An arginine on one strand of the target sits where both chains of this antibody Fv meet it. The target is a DUF6504 domain-containing protein from Sulfobacillus, possibly just one domain of it. Every structure and binding verdict here comes from computation, not from experiment.

Target sequence: MDFYSELEDQSKSLVKVELKDRVPYRFWWHGQFHKIIRIIDYWRDVSEWWRGEPELWFWRVLTENQGVYELVCYPQSNQWWIYRVYD

Starting Fv: VH: QVQLVQSGAEVKKPGASVKVSCKASGYTFTDYDMHWVRQAPGQGLEWMGYIDPKDGGTKYNEKFKGKATMTSDTSASTAYMELSSLRSDDTAVYYCARDNLNIGGFDYWGQGTTVTVSS VL: DIVMTQSPSTLSASVGDRVTITCKASQSIGKELAWYQQKPGKAPKLLISDATKLQSGVPSRFSGSGSGTEFTLTISSLQPDDFATYFCQQGYSSLLTFGQGTKLEIK

Structure prediction before any mutation:
């Protein structure tokens, strides 16, 4: 499955992400802050480059309550949302 | 130069309390969590918990809840750990360590504070 | 709790030897493993993060490998400065745990 297609389907819900030294530190989601305690993976990818879409930055993170999330942003606009939630 | 300097050794009687300090320099204190690790004589390392100096939030290893209290003073760039109701098995070296989220480990450690609890 | 088990507990070796220390996790931790070196009376020193990433200032004779549940620290040619105790530490869980340590002694 193309995860960029999943991202567009889920892009309706922007999340507030706080940074420390350019690294995501915590995010507001479903009425609470989620503190990031580990950066599992980080990568960049280009969704639909043939349409002029900008590069997306992806962060797979572990939270203090043992949640695993994939955060994604357009770095130019500092807009973030959740691409994937692991349970 | 990143540096963590801890307070000096303490000798205490059972039932007393002790407050260990860890003064940070050479970096932005609020950008990194400060962890505490203990090492009993001749034993391995045991994680106790951390404080986030940006908002004062803490997380404790369940074993040390009620025993340890972690605080910080951002104006002094100093983390503290208080141990209460000391017992002889609290005798250990206590380290502070900076957690570097970008690296994925404790990249700087204090020199350790020896706490000795004896009758 | 994720239990980290190191082997061997004590290792005797000579200068110039290739040394291998193993760390096993009680469940998969991906690559979220760090190695520390500790000399008597000193604080631990971070050697390797994310299972394989050598830290700045650490000699290249140190290397790490593994993922999932089994991890290895290797010293390719042992030097006198390397006699110390080595700890692995998982960072996968918010409850951090260390291995029990491996003491590397001169033979």
């Amino acid at each position: 499955m193309d995860f960029y297609s999943e991202l567009e389907d889920q892009s309706k819900s922007l999340v507030k992400v706080e940074l420390k030294d350019r690294v995501p530190y915590r995010f507001w989601w479903h009425g609470q802050f989620h503190k990031i305690i580990r950066i599992i993976d980080y990568w960049r990818d280009v969704s639909e480059w043939w349409r002029g879409e900008p590069e997306l930055w992806f962060w797979r993170v572990l939270t203090e309550n043992q949640g695993v999330y994939e955060l994604v942003c357009y770095p130019q606009s500092n807009q973030w949302w959740i691409y994937r939630v692991y349970d | 130069q990143v540096q963590l300097v801890q307070s000096g050794a303490e000798v205490k009687k059972p039932g007393a309390s002790v407050k260990v300090s860890c003064k940070a320099s050479g970096y932005t204190f609020t950008d990194y969590d400060m962890h505490w690790v203990r090492q009993a004589p001749g034993q391995g390392l045991e994680w106790m918990g951390y404080i986030d100096p940006k908002d004062g939030g803490t997380k404790y290893n369940e074993k040390f809840k009620g025993k340890a209290t972690m605080t910080s003073d951002t104006s002094a760039s100093t983390a503290y750990m208080e141990l209460s109701s000391l017992r002889s098995d609290d005798t250990a070296v206590y380290y502070c360590a900076r957690d570097n989220l970008n690296i994925g480990g404790f990249d700087y450690w204090g020199q350790g504070t020896t706490v000795t609890v004896s009758s | 709790d994720i239990v980290m088990t190191q082997s061997p507990s004590t290792l005797s070796a000579s200068v110039g030897d290739r040394v291998t220390i193993t760390c096993k996790a009680s469940q998969s931790i991906g690559k979220e493993l760090a190695w520390y070196q500790q000399k008597p009376g000193k604080a631990p020193k971070l050697l390797i993060s994310d299972a394989t990433k050598l830290q700045s200032g650490v000699p290249s004779r140190f290397s790490g490998s593994g993922s999932g549940t089994e991890f290895t620290l290797t010293i390719s040619s042992l030097q006198p400065d390397d006699f110390a105790t080595y700890f692995c530490q998982q960072g996968y869980s918010s409850l951090l745990t260390f291995g029990q340590g491996t003491k590397l002694e001169i033979k």

Numbering is sequential along each chain. Binder residues are marked VH or VL, and unmarked residues are the target's.

That arginine, R38, starts out salt-bridged to VH D99 and hydrogen-bonded to the backbone of VL G91. Aspartates in CDR-H1 and CDR-H2 pair with K20, R26 and K35, while CDR-H3 rests against V23 and I37, and CDR-L3 reaches E64 and Q66.

Step 1 combines VH Y32→L, D99→P and N102→G, and scores far below the start. No reliable pose emerges, so only the old contacts offer clues. Proline cannot keep the salt bridge to R38, and glycine has no side chain to lay against V23. The tyrosine only grazes K20 and D21.

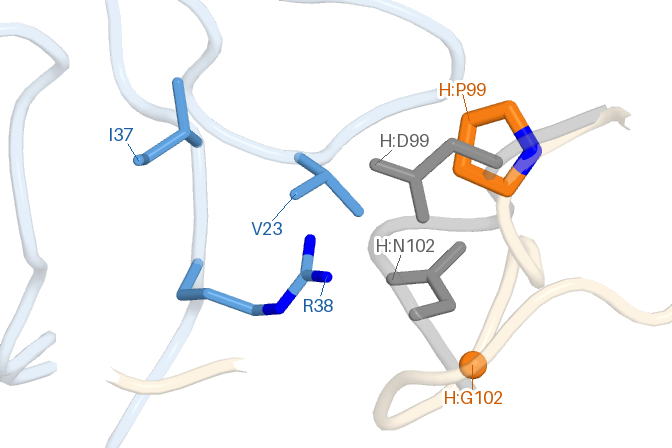
VH D99→P and N102→G near V23, I37 and R38, with old side chains gray, new ones orange and target residues blue. Each close-up shows one of several predicted models, with close polar atoms joined by dashes; the text follows the consensus of the predictions, so the two can differ.

Step 2 tries VH K54→R and D99→T with VL G91→S, and is predicted to bind much worse. The model cannot place it confidently. Arginine keeps the charge of the lysine lying against K20, but the other replacements both alter partners of R38, which may matter more.

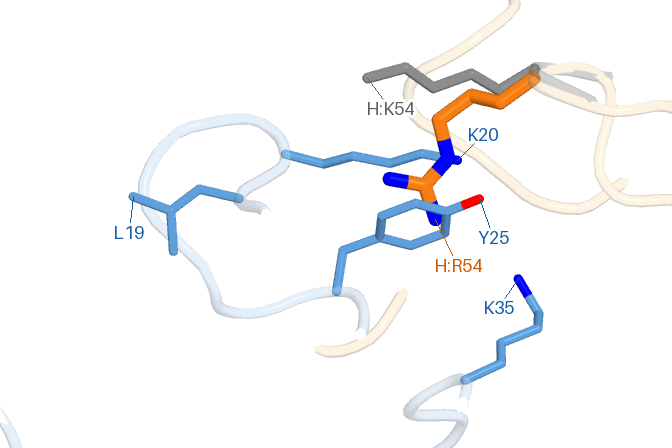
VH K54→R beside L19, K20, Y25 and K35.

In step 3, VL Y92→V leaves the score about level. Either side chain at this CDR-L3 position merely brushes L62 and Q66. VL S94 loses its E64 contacts and a hydrogen bond to Q66, apparently at little cost. The start remains the best design so far.

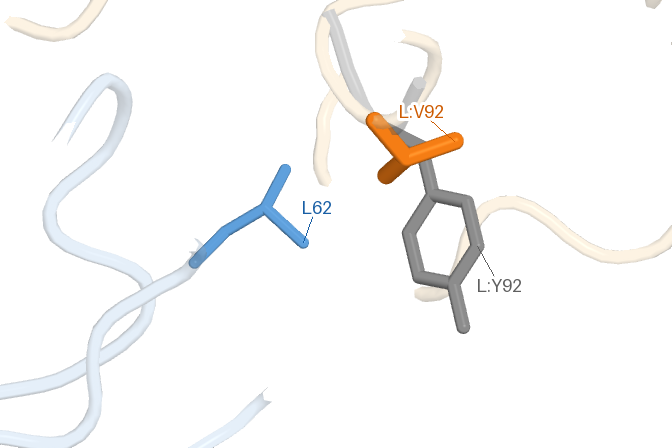
VL Y92→V next to L62.

For step 4, VH D31→L and Y50→T plus VL G91→A, the predicted effect is strongly negative, with no dependable pose. Threonine is probably too short to copy the tyrosine, which leans on K35 and hydrogen-bonds to E64. The leucine near K20 and the added methyl near R38 could also contribute.

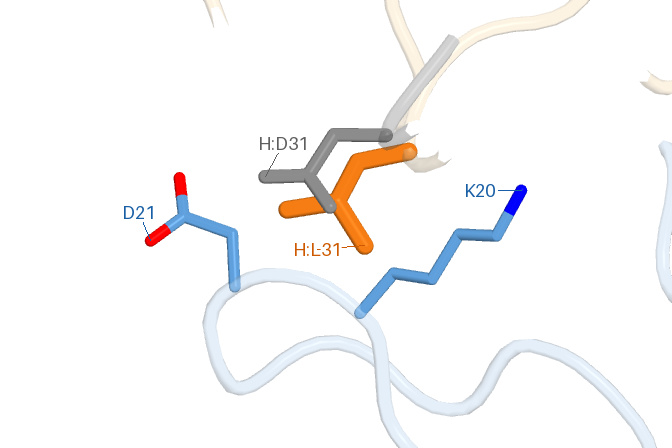
VH D31→L near K20 and D21.

Step 5, VL L96→I, scores about the same as the start and is not kept. The leucine's faint contact with R38 disappears, as does a hydrogen bond from VL S94 to Q66. Neither seems to carry much weight.

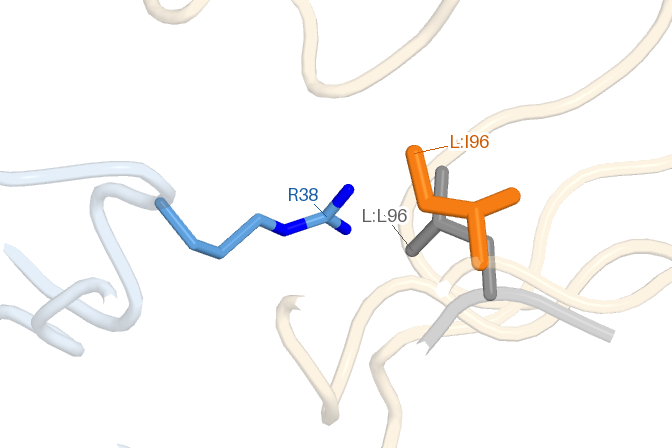
VL L96→I with R38.

Step 6 pairs VL K31→D with VL Y92→E and is far inferior by the score. The CDR-L1 lysine normally hydrogen-bonds to the backbone of I40. The new geometry is uncertain, but acids may be unwelcome near D41 and the hydrophobic L62.

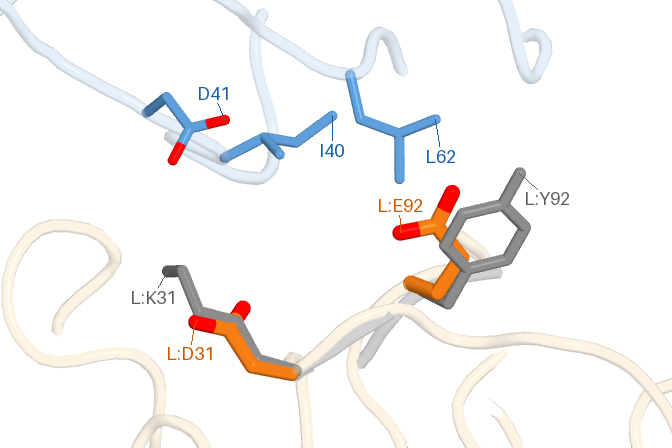
VL K31→D and Y92→E with I40, D41 and L62.

With VH D52→I alone, step 7 is predicted to bind far more weakly, and no clear pose is found. This CDR-H2 aspartate bridges K20 and K35 and hydrogen-bonds to Y25. Isoleucine offers neither charge nor a polar side chain, which likely explains the drop.

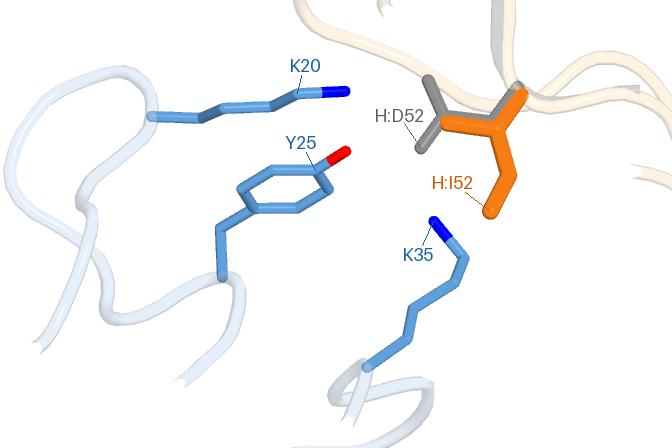
VH D52→I among K20, Y25 and K35.

Step 8, VL K31→E with VL L95→P, scores below the start and cannot be placed reliably. Glutamate cannot donate the lysine's hydrogen bond to I40. The leucine has no lasting target contact, so any effect of proline might come through the shape of CDR-L3.

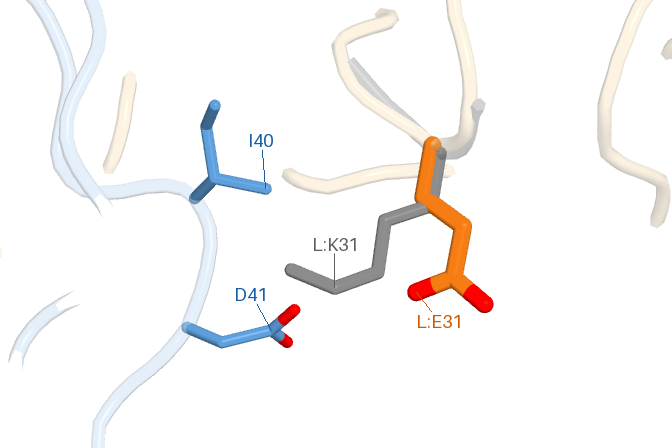
VL K31→E beside I40 and D41.

Step 9 makes VH D31→V, VH D99→N and VL K31→E, and predicted binding is much worse. Asparagine keeps roughly the aspartate's size but loses the charge that suits R38. With changes near K20 and I40 too, and no trustworthy structure, the blame cannot be divided.

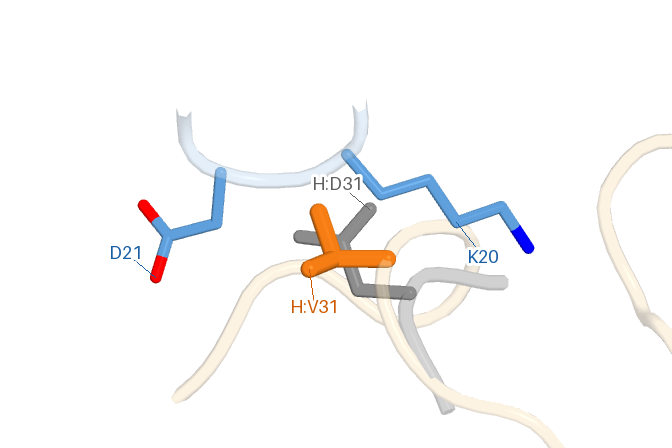
VH D31→V near K20 and D21.

In step 10, VL K31→Q and G91→A have a negative predicted effect, again without a settled pose. Glutamine removes the positive charge beside I40, and alanine could crowd the backbone contact with R38. Either might be responsible.

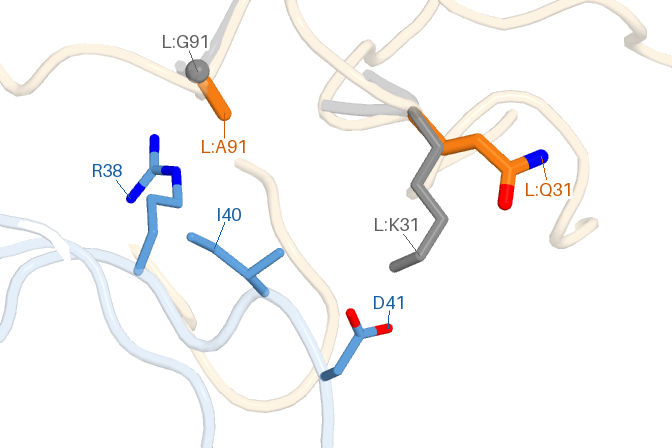
VL G91→A and K31→Q with R38, I40 and D41.

Step 11 puts VH D99→L together with VL S93→R and scores far below the start. Leucine cannot form the R38 salt bridge, and a bulky arginine replaces a serine that only skims L62 and Q66. The pose is unresolved, but the lost bridge is a recurring suspect.

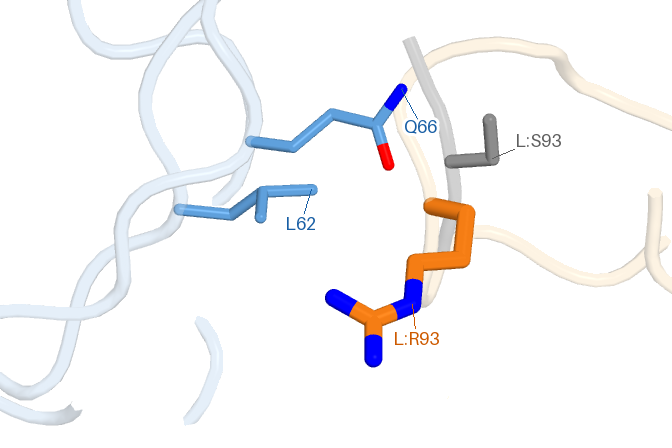
VL S93→R near L62 and Q66.

Step 12, VH L101→D, is far inferior by the score and yields no convincing complex. This CDR-H3 leucine lies against I37 and R38. An acid might look attractive near arginine, yet the result suggests that this spot needs nonpolar bulk and penalizes a buried charge.

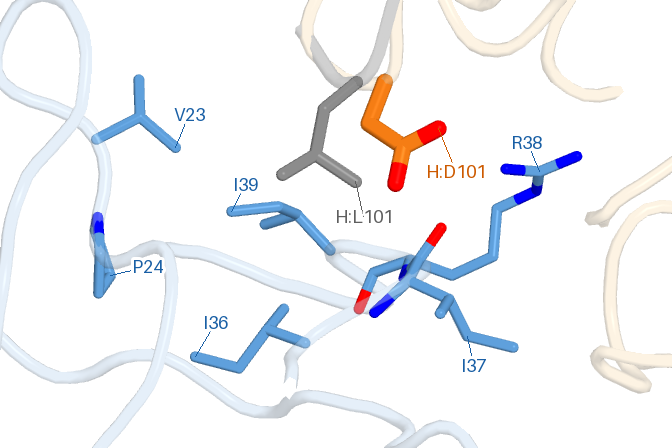
VH L101→D amid V23, P24, I37, R38 and I39.

Step 13 is VL K31→E by itself, which is predicted to bind more weakly. Although the pose is uncertain, this shows that the replacement lowers the score unaided. Repulsion from D41 or loss of the I40 hydrogen bond could be why.

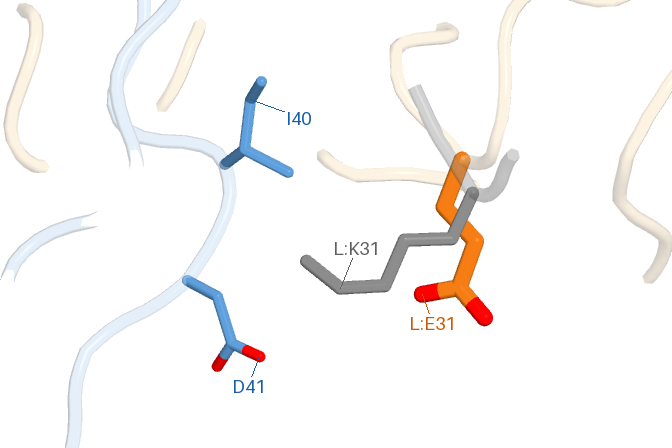
VL K31→E with I40 and D41.

Step 14 brings VH N102→L with VL E32→Q and S93→N, scores above the start, and becomes the best design so far. Where the CDR-H3 asparagine meets only V23, leucine also reaches Y42 and W59, a sensible match of hydrophobic surfaces. The new VL side chains make only light contact, glutamine with R38 and I40, asparagine with I37, L62 and Q66.

Elsewhere, VH D31 settles against K20, while hydrogen bonds from VL K31 to I40, VL G91 to R38 and the VL S94 backbone to Q66 are lost, so those appear dispensable here. The leucine is a plausible source of the gain, but it is never tested alone.

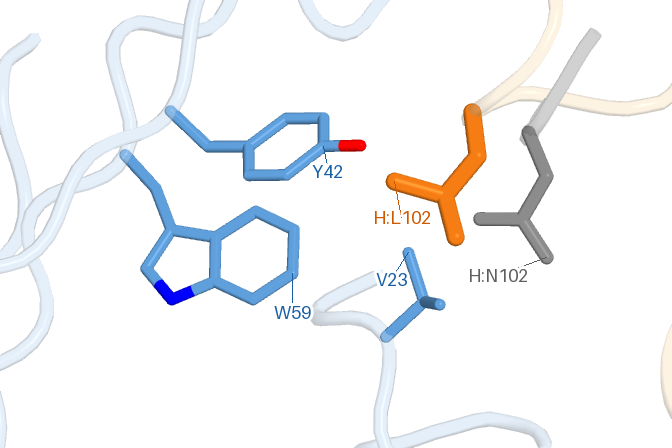
VH N102→L with V23, Y42 and W59.

Step 15 adds VH T30→D, D33→Q and Y50→K, and is predicted to bind far worse than the best design so far. Glutamine gives up salt bridges to K20 and K35, and lysine puts a positive charge where tyrosine lies against K35. The threonine hardly meets K20 at this stage. Without a reliable pose, charge mismatch is only an inference.

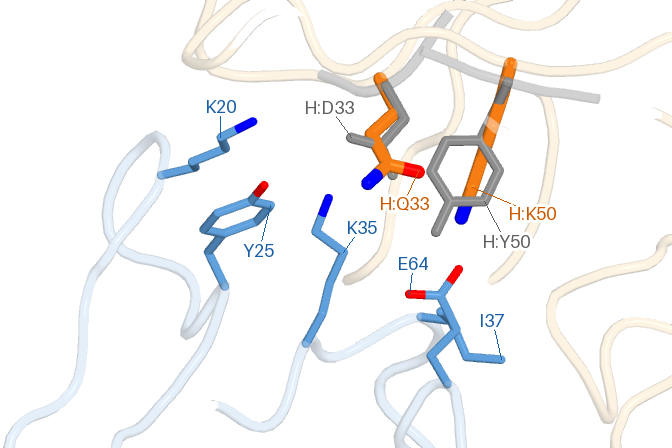
VH Y50→K and D33→Q near K20, K35 and E64.

Step 16, VH K59→R with VH L101→Y, is superior by the score, and both replacements carry forward. The leucine by now rests only on I37, whereas tyrosine fits against V23, P24, Y25, I36, I37 and I39. It hydrogen-bonds to the backbone of V23 and P24, and its own backbone pairs with that of I39. A ring with a polar tip seems well suited to this mostly nonpolar pocket.

VH D52 also regains its hold on Y25 and VL Y92 leans on L62, though VH Y50 slips off K35. Arginine touches E64 less than the lysine does, so tyrosine looks the likelier contributor, but the pair is not separated.

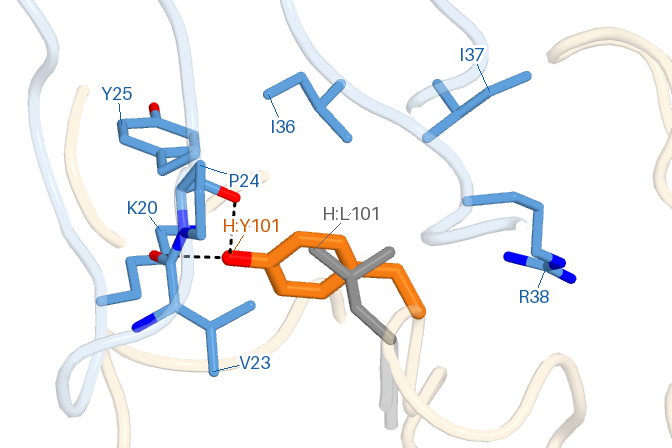
VH L101→Y among V23, P24, Y25, I36 and I37.

In step 17, VL N93→S restores the starting serine, is predicted to bind more tightly, and is kept. Asparagine presses against Q66, while serine only grazes I37 and Q66. Neighboring VL S94 now nestles against I37, so the smaller residue perhaps lets the loop sit better.

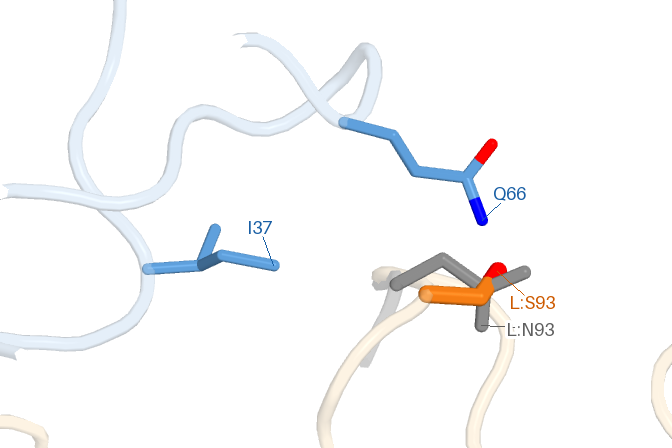
VL N93→S beside I37 and Q66.

Step 18 tries VH D33→E and Y50→P with VL S93→D, and the predicted effect is strongly negative. Glutamate keeps the charge yet loses the salt bridges to K20 and K35, and proline drops the hydrogen bond to E64. VH D55 swings from R26 to K35 and Y25, and VH T30 lets go of K20. The new VL aspartate hydrogen-bonds to Q66, which apparently cannot offset this rearrangement.

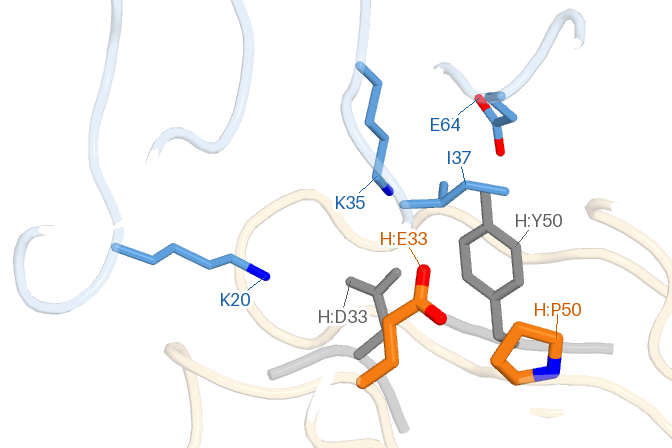
VH D33→E and Y50→P with K20, K35, I37 and E64.

The best design overall comes from step 17. It carries VH K59→R, L101→Y and N102→L plus VL E32→Q, scores far above the start, and has a confidently modelled interface.

Final Fv: VH: QVQLVQSGAEVKKPGASVKVSCKASGYTFTDYDMHWVRQAPGQGLEWMGYIDPKDGGTRYNEKFKGKATMTSDTSASTAYMELSSLRSDDTAVYYCARDNYLIGGFDYWGQGTTVTVSS VL: DIVMTQSPSTLSASVGDRVTITCKASQSIGKQLAWYQQKPGKAPKLLISDATKLQSGVPSRFSGSGSGTEFTLTISSLQPDDFATYFCQQGYSSLLTFGQGTKLEIK

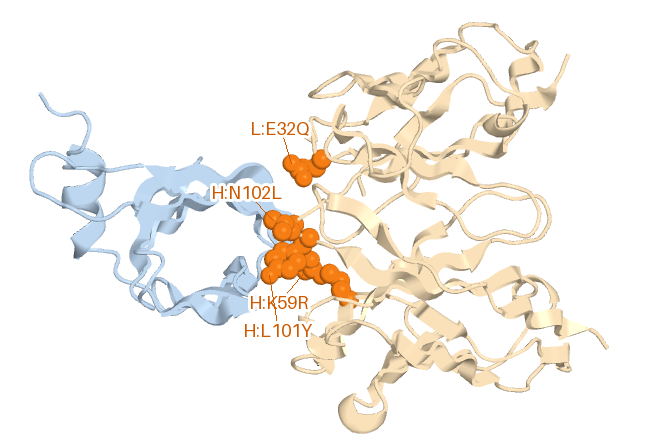
The whole final complex, with the target pale blue, the binder pale orange and side chains that differ from the start as orange spheres.

Against this target, the predictions favor short acids facing the basic residues: VH D33 and D52 at K20 and K35, VH D55 at R26, and VH D99 at R38. Only VH D52 is tested alone, though every variant lacking VH D99 scores far lower. They also favor hydrophobic bulk in CDR-H3, with VH Y101 between the strands bearing V23 and I37, and VH L102 against V23, I39 and Y42. Around that core, the favored design keeps VH Y50 bonded to E64 and a small serine at VL 93, while VL 92 and 96 each tolerate a nonpolar swap. The predictions argue against an acid at VH 101 or VL 31, and against stripping charge from the aspartates that form salt bridges.